# Reading an Interface: A Nanobody Against the Sulfur Carrier Protein ThiS

The target was ThiS, a sulfur carrier protein from Hyphomicrobiales; proteins of this family deliver sulfur for making the thiazole part of thiamine. The binder was a nanobody of 113 residues. Every structure and every binding effect described here was predicted by computation, and nothing was measured.

Target (ThiS): MRMTVNGEARDTEVRTLAALWAAETAHLEPPSRRGFAIALNGEVVRAAHWDDTIIDEGDRVEIIRAVAGG

Starting nanobody: QVQLQESGGGLVQAGGSLRLSCAASGNSIANLSMGWYRQAPGKEREFVAAISRKGNTLYADSVKGRFTISRDNAKNTVYLQMNSLKPEDTAVYYCASILNDYWGQGTQVTVSS

The predicted pose of the binder on its target:
Amino acid sequence: MRMTVNGEARDTEVRTLAALWAAETAHLEPPSRRGFAIALNGEVVRAAHWDDTIIDEGDRVEIIRAVAGG
Amino acid sequence: QVQLQESGGGLVQAGGSLRLSCAASGNSIANLSMGWYRQAPGKEREFVAAISRKGNTLYADSVKGRFTISRDNAKNTVYLQMNSLKPEDTAVYYCASILNDYWGQGTQVTVSS
């Protein structure tokens, strides 16, 4: 499956936003969804829905480390 | 905005089948990721199945092999074929647009033993 993450091409077999996030953050200390925001094709996806959100061929995903305000 | 209306629920004996429909109006669902969720009395709403705009599917483990989600974009409708039903499938079933948080009113499915 061909898609983009943060503007960079990926060829991957992950099927959900949760799996993509886990792969992209595998290098971190046990990562928490709480510190990240994800947009799929320009729409923010709440962390609770990452497991239920399917990635299609040609999708654009933005994964951003969020700065907590408190 | 999209309005969603479920139908096809009812009472069925264990081992039986039902087909749920989710008719959309107000706008096309062709570019939307759609899903089915269910909520039994006293329990939290749980994921059942999803279908992407390109037809890729995802299922909860508890329904894999028994339920099939499909879509017919020409009819602006999503379906859930439920086979080999069990009493634990008893719930109100909701259709939703996953990313846009549009929800139907729900349809009751009751599976008797």

Residues are numbered sequentially along each chain, not by an antibody scheme. In the starting design, all three parts of the binding surface lay close to one face of ThiS. At the acidic loop of the target, the binder's CDR2 did most of the work: R53 formed a salt bridge with D59, while S52, K54 and N56 hydrogen-bonded around D56 and E57. Nearby, T57 reached R15, and L58 lay against T16, D52 and I54. Framework residues Y37 and F47 rested on D52. CDR3 covered the other side, with I98 against H49, L99 in a greasy patch of L40, V45 and T53, N100 hydrogen-bonded to E43, and D101 in a salt bridge with R46. This design was the first reference.

## The end of CDR3 and the tip of CDR2

Trial 1 made the edit D101I. D101 of the binder, late in CDR3, held the salt bridge with the target's R46. Relative to the reference, D101I was predicted to be detrimental to binding the target, and the reference stayed. I101 found no lasting partner on ThiS, and two neighboring contacts went too: L99 with T53, and N100 with E43. A likely reason is that an uncharged side chain cannot answer the positive charge of R46.

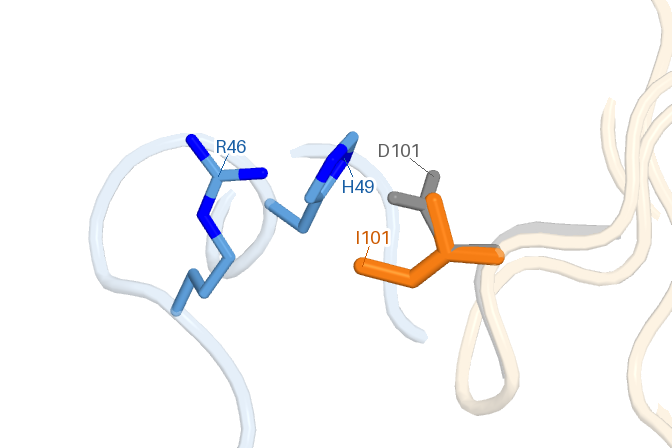
Close-up of D101I with target residues R46 and H49; the old side chain is gray, the new one orange and the target's residues blue. Throughout, dashed lines are the polar contacts of just the one model drawn; a bond that most other predictions lack is treated as absent in the text.

Trial 2 made S52I + R53H in CDR2. S52 touched I54 and hydrogen-bonded to D56; R53 held the salt bridge with D59. All told, the S52I + R53H variant was predicted to bind the target far more weakly, so the reference stayed. Its modelled placement was too uncertain for new contacts to be read. Losing a polar group and a full positive charge beside acidic residues plausibly hurt, but the two edits cannot be separated.

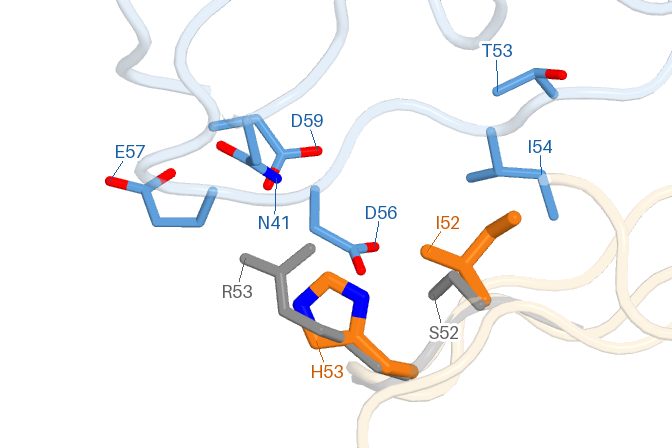
Close-up of S52I + R53H, laid onto the earlier design's pose, with target residues N41, T53, I54, D56, E57 and D59.

## The hydrophobic stretch of CDR3

Trial 3 made L99I. L99 sat against L40, V45 and T53 of the target. Binding to the target was what was assessed, and the L99I variant was predicted to bind more strongly than the reference; it became the new reference. I99 kept V45 and T53, and exchanged L40 for E43. Leucine and isoleucine are equally greasy and equal in size, so the contacts alone do not explain the gain.

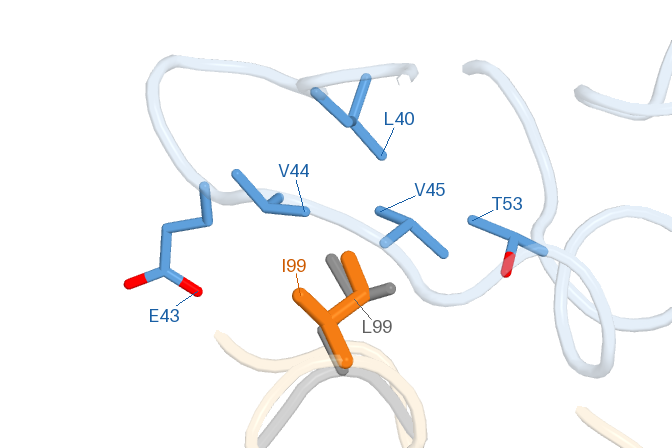
Close-up of L99I with target residues L40, E43, V44, V45 and T53.

Trial 4 made K54Q + I98Y. K54, in CDR2, met D56 and the backbone of E57; I98, in CDR3, lay against H49. Relative to the reference, the pair was predicted to be beneficial for binding the target, and it was carried forward. Q54 kept every contact of K54. Y98 kept H49 and added D52 and T53, with a hydrogen bond to the backbone of D52. R53 gained a backbone hydrogen bond to D56, while I99 let go of T53. The larger, partly polar tyrosine may have helped, though neither edit was tested alone.

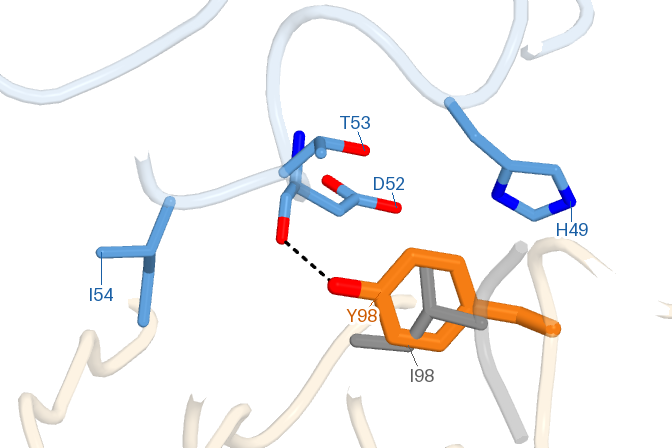
Close-up of I98Y with target residues H49, D52, T53 and I54.

## N100 and the target's E43

Trial 5 made A30S + N100S. A30, in CDR1, had no lasting contact with ThiS; N100, in CDR3, hydrogen-bonded to E43. All told, the A30S + N100S variant was predicted to bind the target far more weakly, and the reference stayed. S30 still touched nothing, and S100 lost the bond to E43, although I99 now lay against that residue. Serine's shorter side chain may not have reached, but this pair alone could not show which edit mattered.

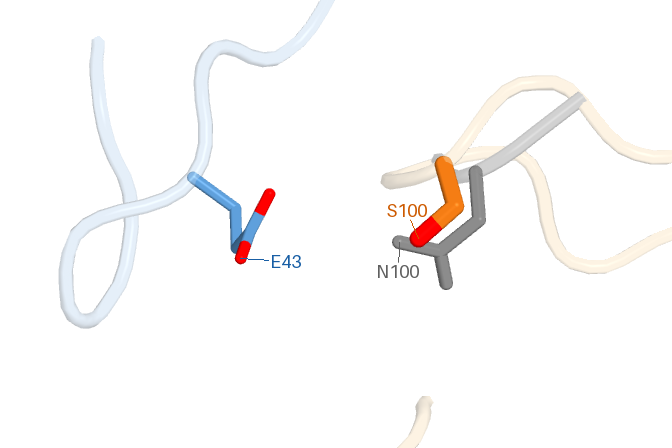
Close-up of N100S, from the A30S + N100S variant, with target residue E43.

Trial 6 made N100S alone, again putting the hydrogen bond to E43 at stake. Binding to the target was assessed once more, and the N100S variant was predicted to bind far less strongly than the reference, which stayed. S100 had no lasting contact with the target. This single edit was enough for a large predicted loss, most simply because the shorter side chain gave up the bond to E43.

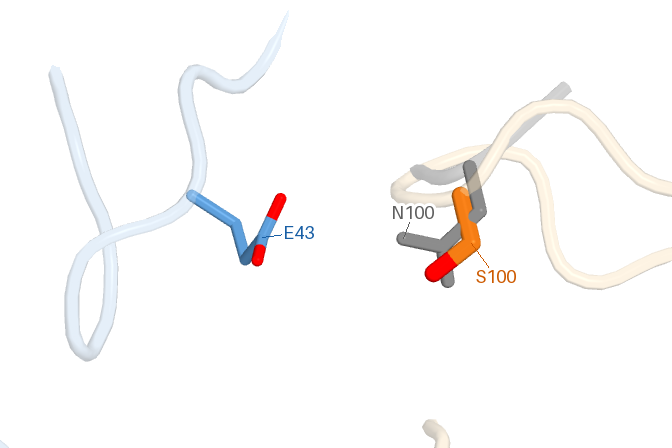
Close-up of N100S with target residue E43.

## CDR1 and CDR2 around the acidic loop

Trial 7 made S33D + L58N. S33, in CDR1, had no lasting contact; L58, in CDR2, lay against D52 and I54. Relative to the reference, the pair was predicted to be beneficial for binding the target, and it became the new reference. N58 kept I54 and hydrogen-bonded to the backbone of D51 and D52. R53 now also lay against D56, while Y98 lost its hydrogen bond to the backbone of D52. D33 came close to D56, a like charge that would not be expected to help by itself. The new polar contacts of N58 are the likelier source of the gain, but the edits were never split.

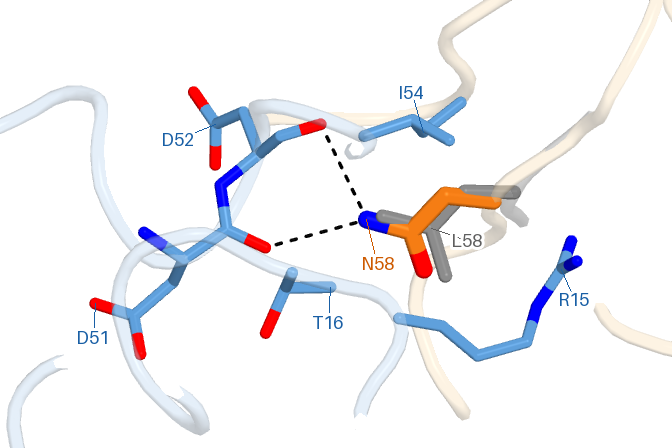
Close-up of L58N with target residues R15, T16, D51, D52 and I54.

Trial 8 made A50V + I99L. A50, in CDR2, only grazed D52 and I54; I99 lay against V45. All told, the A50V + I99L variant was predicted to bind the target far more weakly, and the reference stayed. Its placement was too uncertain to read. Both edits exchange one greasy residue for another, so polarity offers no explanation, and the cause remains open.

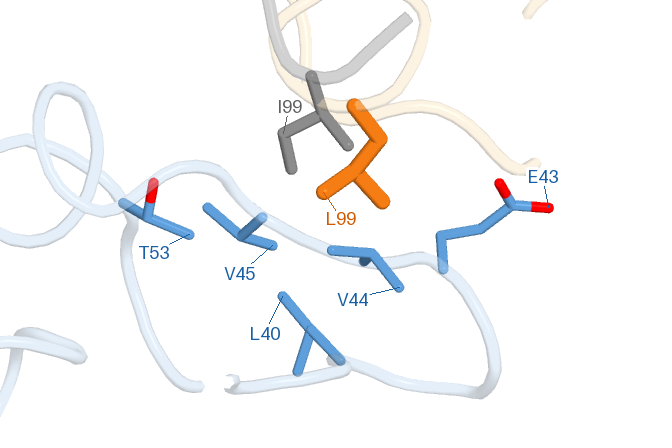
Close-up of I99L with target residues L40, E43, V44, V45 and T53.

Trial 9 made Q54H. Q54 had a backbone hydrogen bond to D56, lay against it, and hydrogen-bonded to the backbone of E57. On binding to the target, the Q54H variant was predicted to do far less well than the reference, which stayed. H54 still lay against D56, but both hydrogen bonds were gone, and R53 lost its contacts with D56, including a salt bridge. The differently shaped ring of histidine probably could not stand in for glutamine.

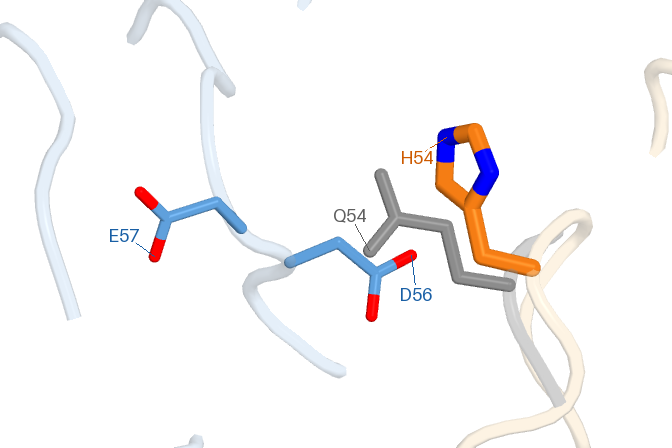
Close-up of Q54H with target residues D56 and E57.

## Position 98 and its neighbors

Trial 10 made D33Y + Y98W. D33 sat near the like-charged D56; Y98 covered H49, D52 and T53. Relative to the reference, the pair was predicted to be strongly detrimental to binding the target, and the reference stayed. Y33 gained L40 and a hydrogen bond to D59, and W98 kept H49 and bonded to T53. Against that, R53 no longer lay against D56, N58 lost the backbone of D52, and D101 lost R46. The bulkier side chains may have disturbed their surroundings, but the edits share that blame.

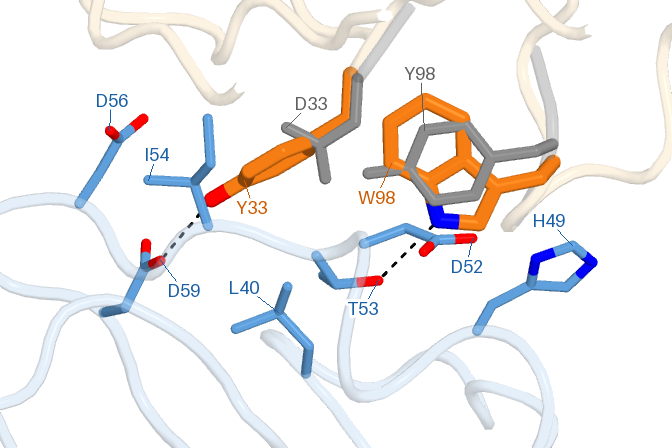
Close-up of D33Y + Y98W with target residues L40, H49, D52, T53, I54, D56 and D59.

Trial 11 made Q54G + Y98I, touching Q54's bonds to D56 and E57 and Y98's cover over H49, D52 and T53. All told, the Q54G + Y98I variant was predicted to bind the target far more weakly, and the reference stayed. No contacts could be read with confidence. Glycine has no side chain to bond with and isoleucine has no aromatic ring, so either edit could have contributed.

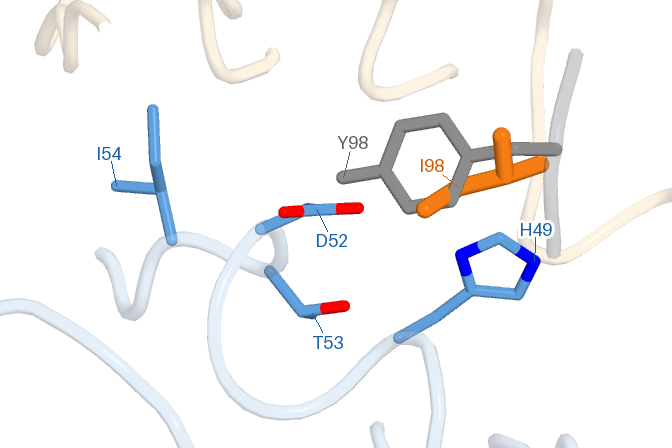
Close-up of Y98I with target residues H49, D52, T53 and I54.

Trial 12 made D33S + I51L. D33 sat near D56, and I51, in CDR2, only grazed I54. Binding to the target was assessed, and the D33S + I51L variant was predicted to bind less strongly than the reference, which stayed. S33 made no lasting contact and L51 still grazed I54, yet R53 lost its packing and salt bridge with D56, and N58 lost the backbone of D52. Removing a like charge should have eased repulsion, so the edited residues' own contacts do not explain the result.

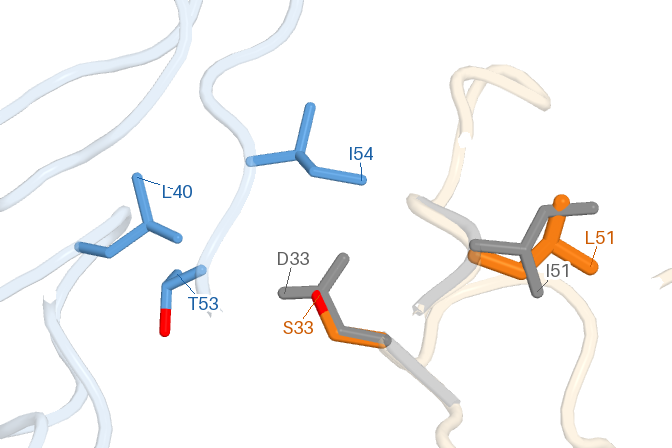
Close-up of D33S + I51L with target residues L40, T53 and I54.

Trial 13 made Q54A + I99Y. Q54 held D56 and E57; I99 lay against V45. Relative to the reference, the pair was predicted to be strongly detrimental to binding the target, and the reference stayed. The placement was again unclear. Alanine cannot hydrogen-bond through its side chain, and tyrosine is much larger than isoleucine; which mattered more is unknown.

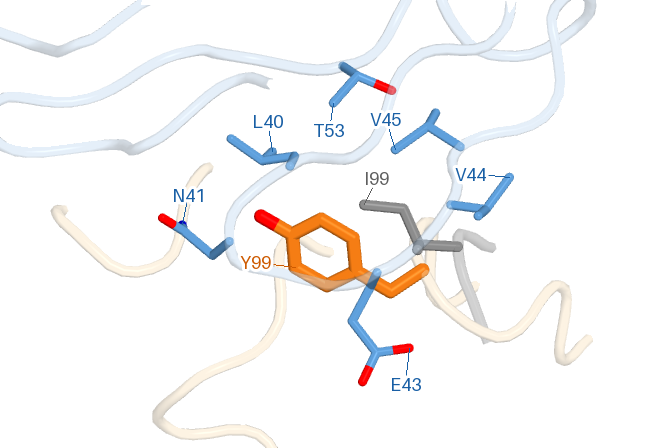
Close-up of I99Y with target residues L40, N41, E43, V44, V45 and T53.

## R53, R46 and the charges between the chains

Trial 14 made R53E. R53 of the binder held salt bridges with D56 and D59, lay against D56, and had a backbone hydrogen bond to it. All told, the R53E variant was predicted to bind the target far more weakly, and the reference stayed. No reliable contacts emerged. The likely reason is charge: glutamate put a negative group where the target is already negative.

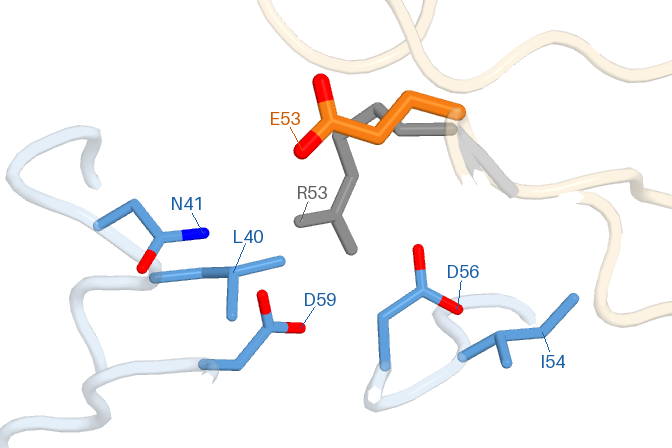
Close-up of R53E, laid onto the earlier design's pose, with target residues L40, N41, I54, D56 and D59.

Trial 15 made S52D + R53G. S52 touched I54 and hydrogen-bonded to D56; R53 made the salt bridges just described. Binding to the target was assessed, and the S52D + R53G variant was predicted to bind far less strongly than the reference, which stayed. Its contacts could not be read. One edit added a negative charge near acidic residues and the other removed a positive one, so both probably worked in the same direction.

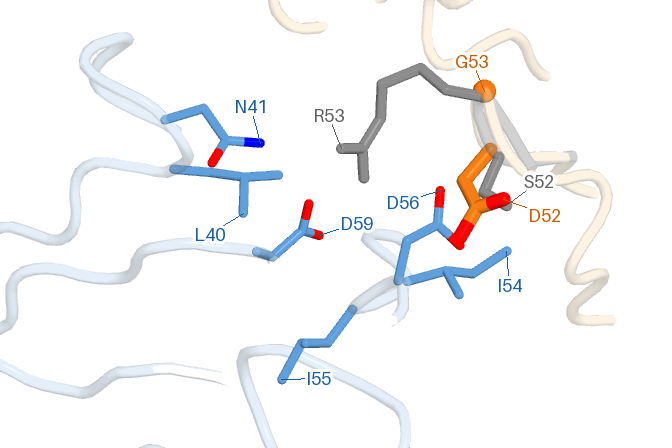
Close-up of S52D + R53G, laid onto the earlier design's pose, with target residues L40, N41, I54, I55, D56 and D59.

Trial 16 made D101L, at the salt bridge with R46. Relative to the reference, D101L was predicted to be strongly detrimental to binding the target, and the reference stayed. The modelled placement was uncertain. As with isoleucine here, leucine carries no charge to pair with R46.

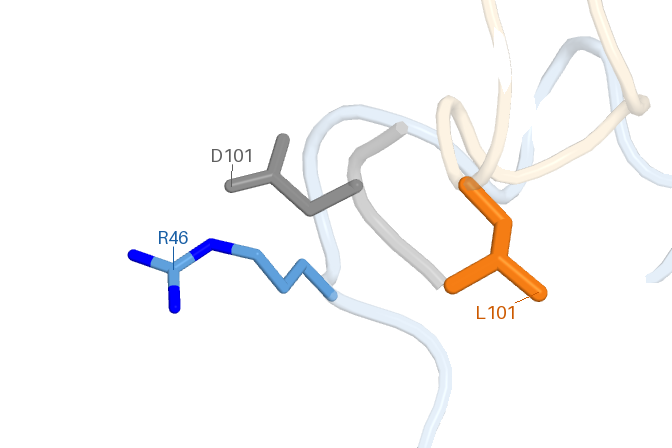
Close-up of D101L with target residue R46.

Trial 17 made Q54H + N56H. Q54 held D56 and E57, and N56 hydrogen-bonded to D56. All told, the Q54H + N56H variant was predicted to bind the target far more weakly, and the reference stayed. H56 kept its bond to D56, but H54 kept only its packing there, and R53 again lost its contacts with D56. The same losses had followed Q54H alone, so that edit may account for much of the result.

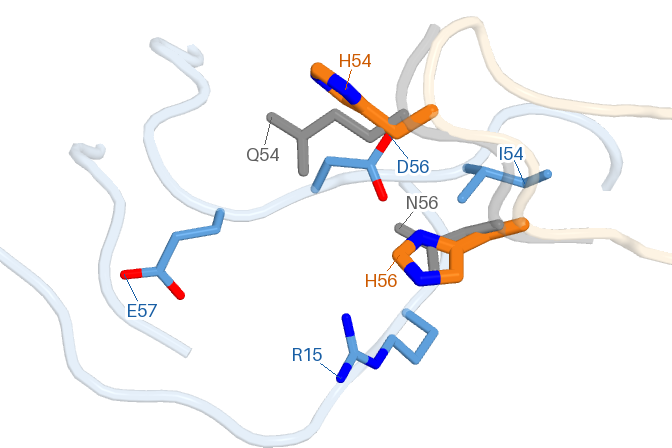
Close-up of Q54H + N56H with target residues R15, I54, D56 and E57.

## The best design

The best design overall was the reference set in trial 7. It carried S33D, K54Q, L58N, I98Y and L99I, and was predicted to bind far more strongly than the starting nanobody.

Best design: QVQLQESGGGLVQAGGSLRLSCAASGNSIANLDMGWYRQAPGKEREFVAAISRQGNTNYADSVKGRFTISRDNAKNTVYLQMNSLKPEDTAVYYCASYINDYWGQGTQVTVSS

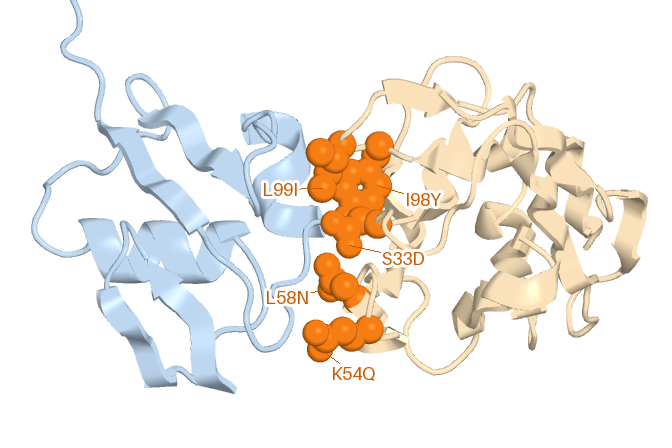
The whole final complex, with the target pale blue, the binder pale orange and the side chains that differ from the start shown as orange spheres.

## What this target asks of a binder

The predictions favor a binder that answers the target's charges. Facing D56 and D59, they favor a positive side chain at position 53: arginine served there, glutamate alone was strongly disfavored, and histidine and glycine fared badly in pairs. Facing R46, they favor a negative side chain at 101, since isoleucine and leucine each weakened predicted binding alone.

Polar side chains of the right length matter next. At 100, asparagine bonded to E43 and serine did not suffice. At 54, lysine and glutamine made the same contacts with D56 and E57, whereas histidine alone was strongly disfavored; glycine and alanine also failed, though only in pairs. Serine at 52 and asparagine at 56 bonded to D56, but their replacements were never tested alone. Asparagine at 58 looks useful for reaching the backbone of D51 and D52, yet it arrived together with D33, whose own value remains unclear.

On the hydrophobic side, isoleucine at 99 was favored over leucine when tested alone, and tyrosine there fared badly in a pair. At 98, tyrosine covered H49, D52 and T53 and appeared in the best design, while tryptophan and a return to isoleucine did poorly, again only in pairs. The things to avoid, then, are negative charge at 53, uncharged side chains at 101, and a shortened side chain at 100.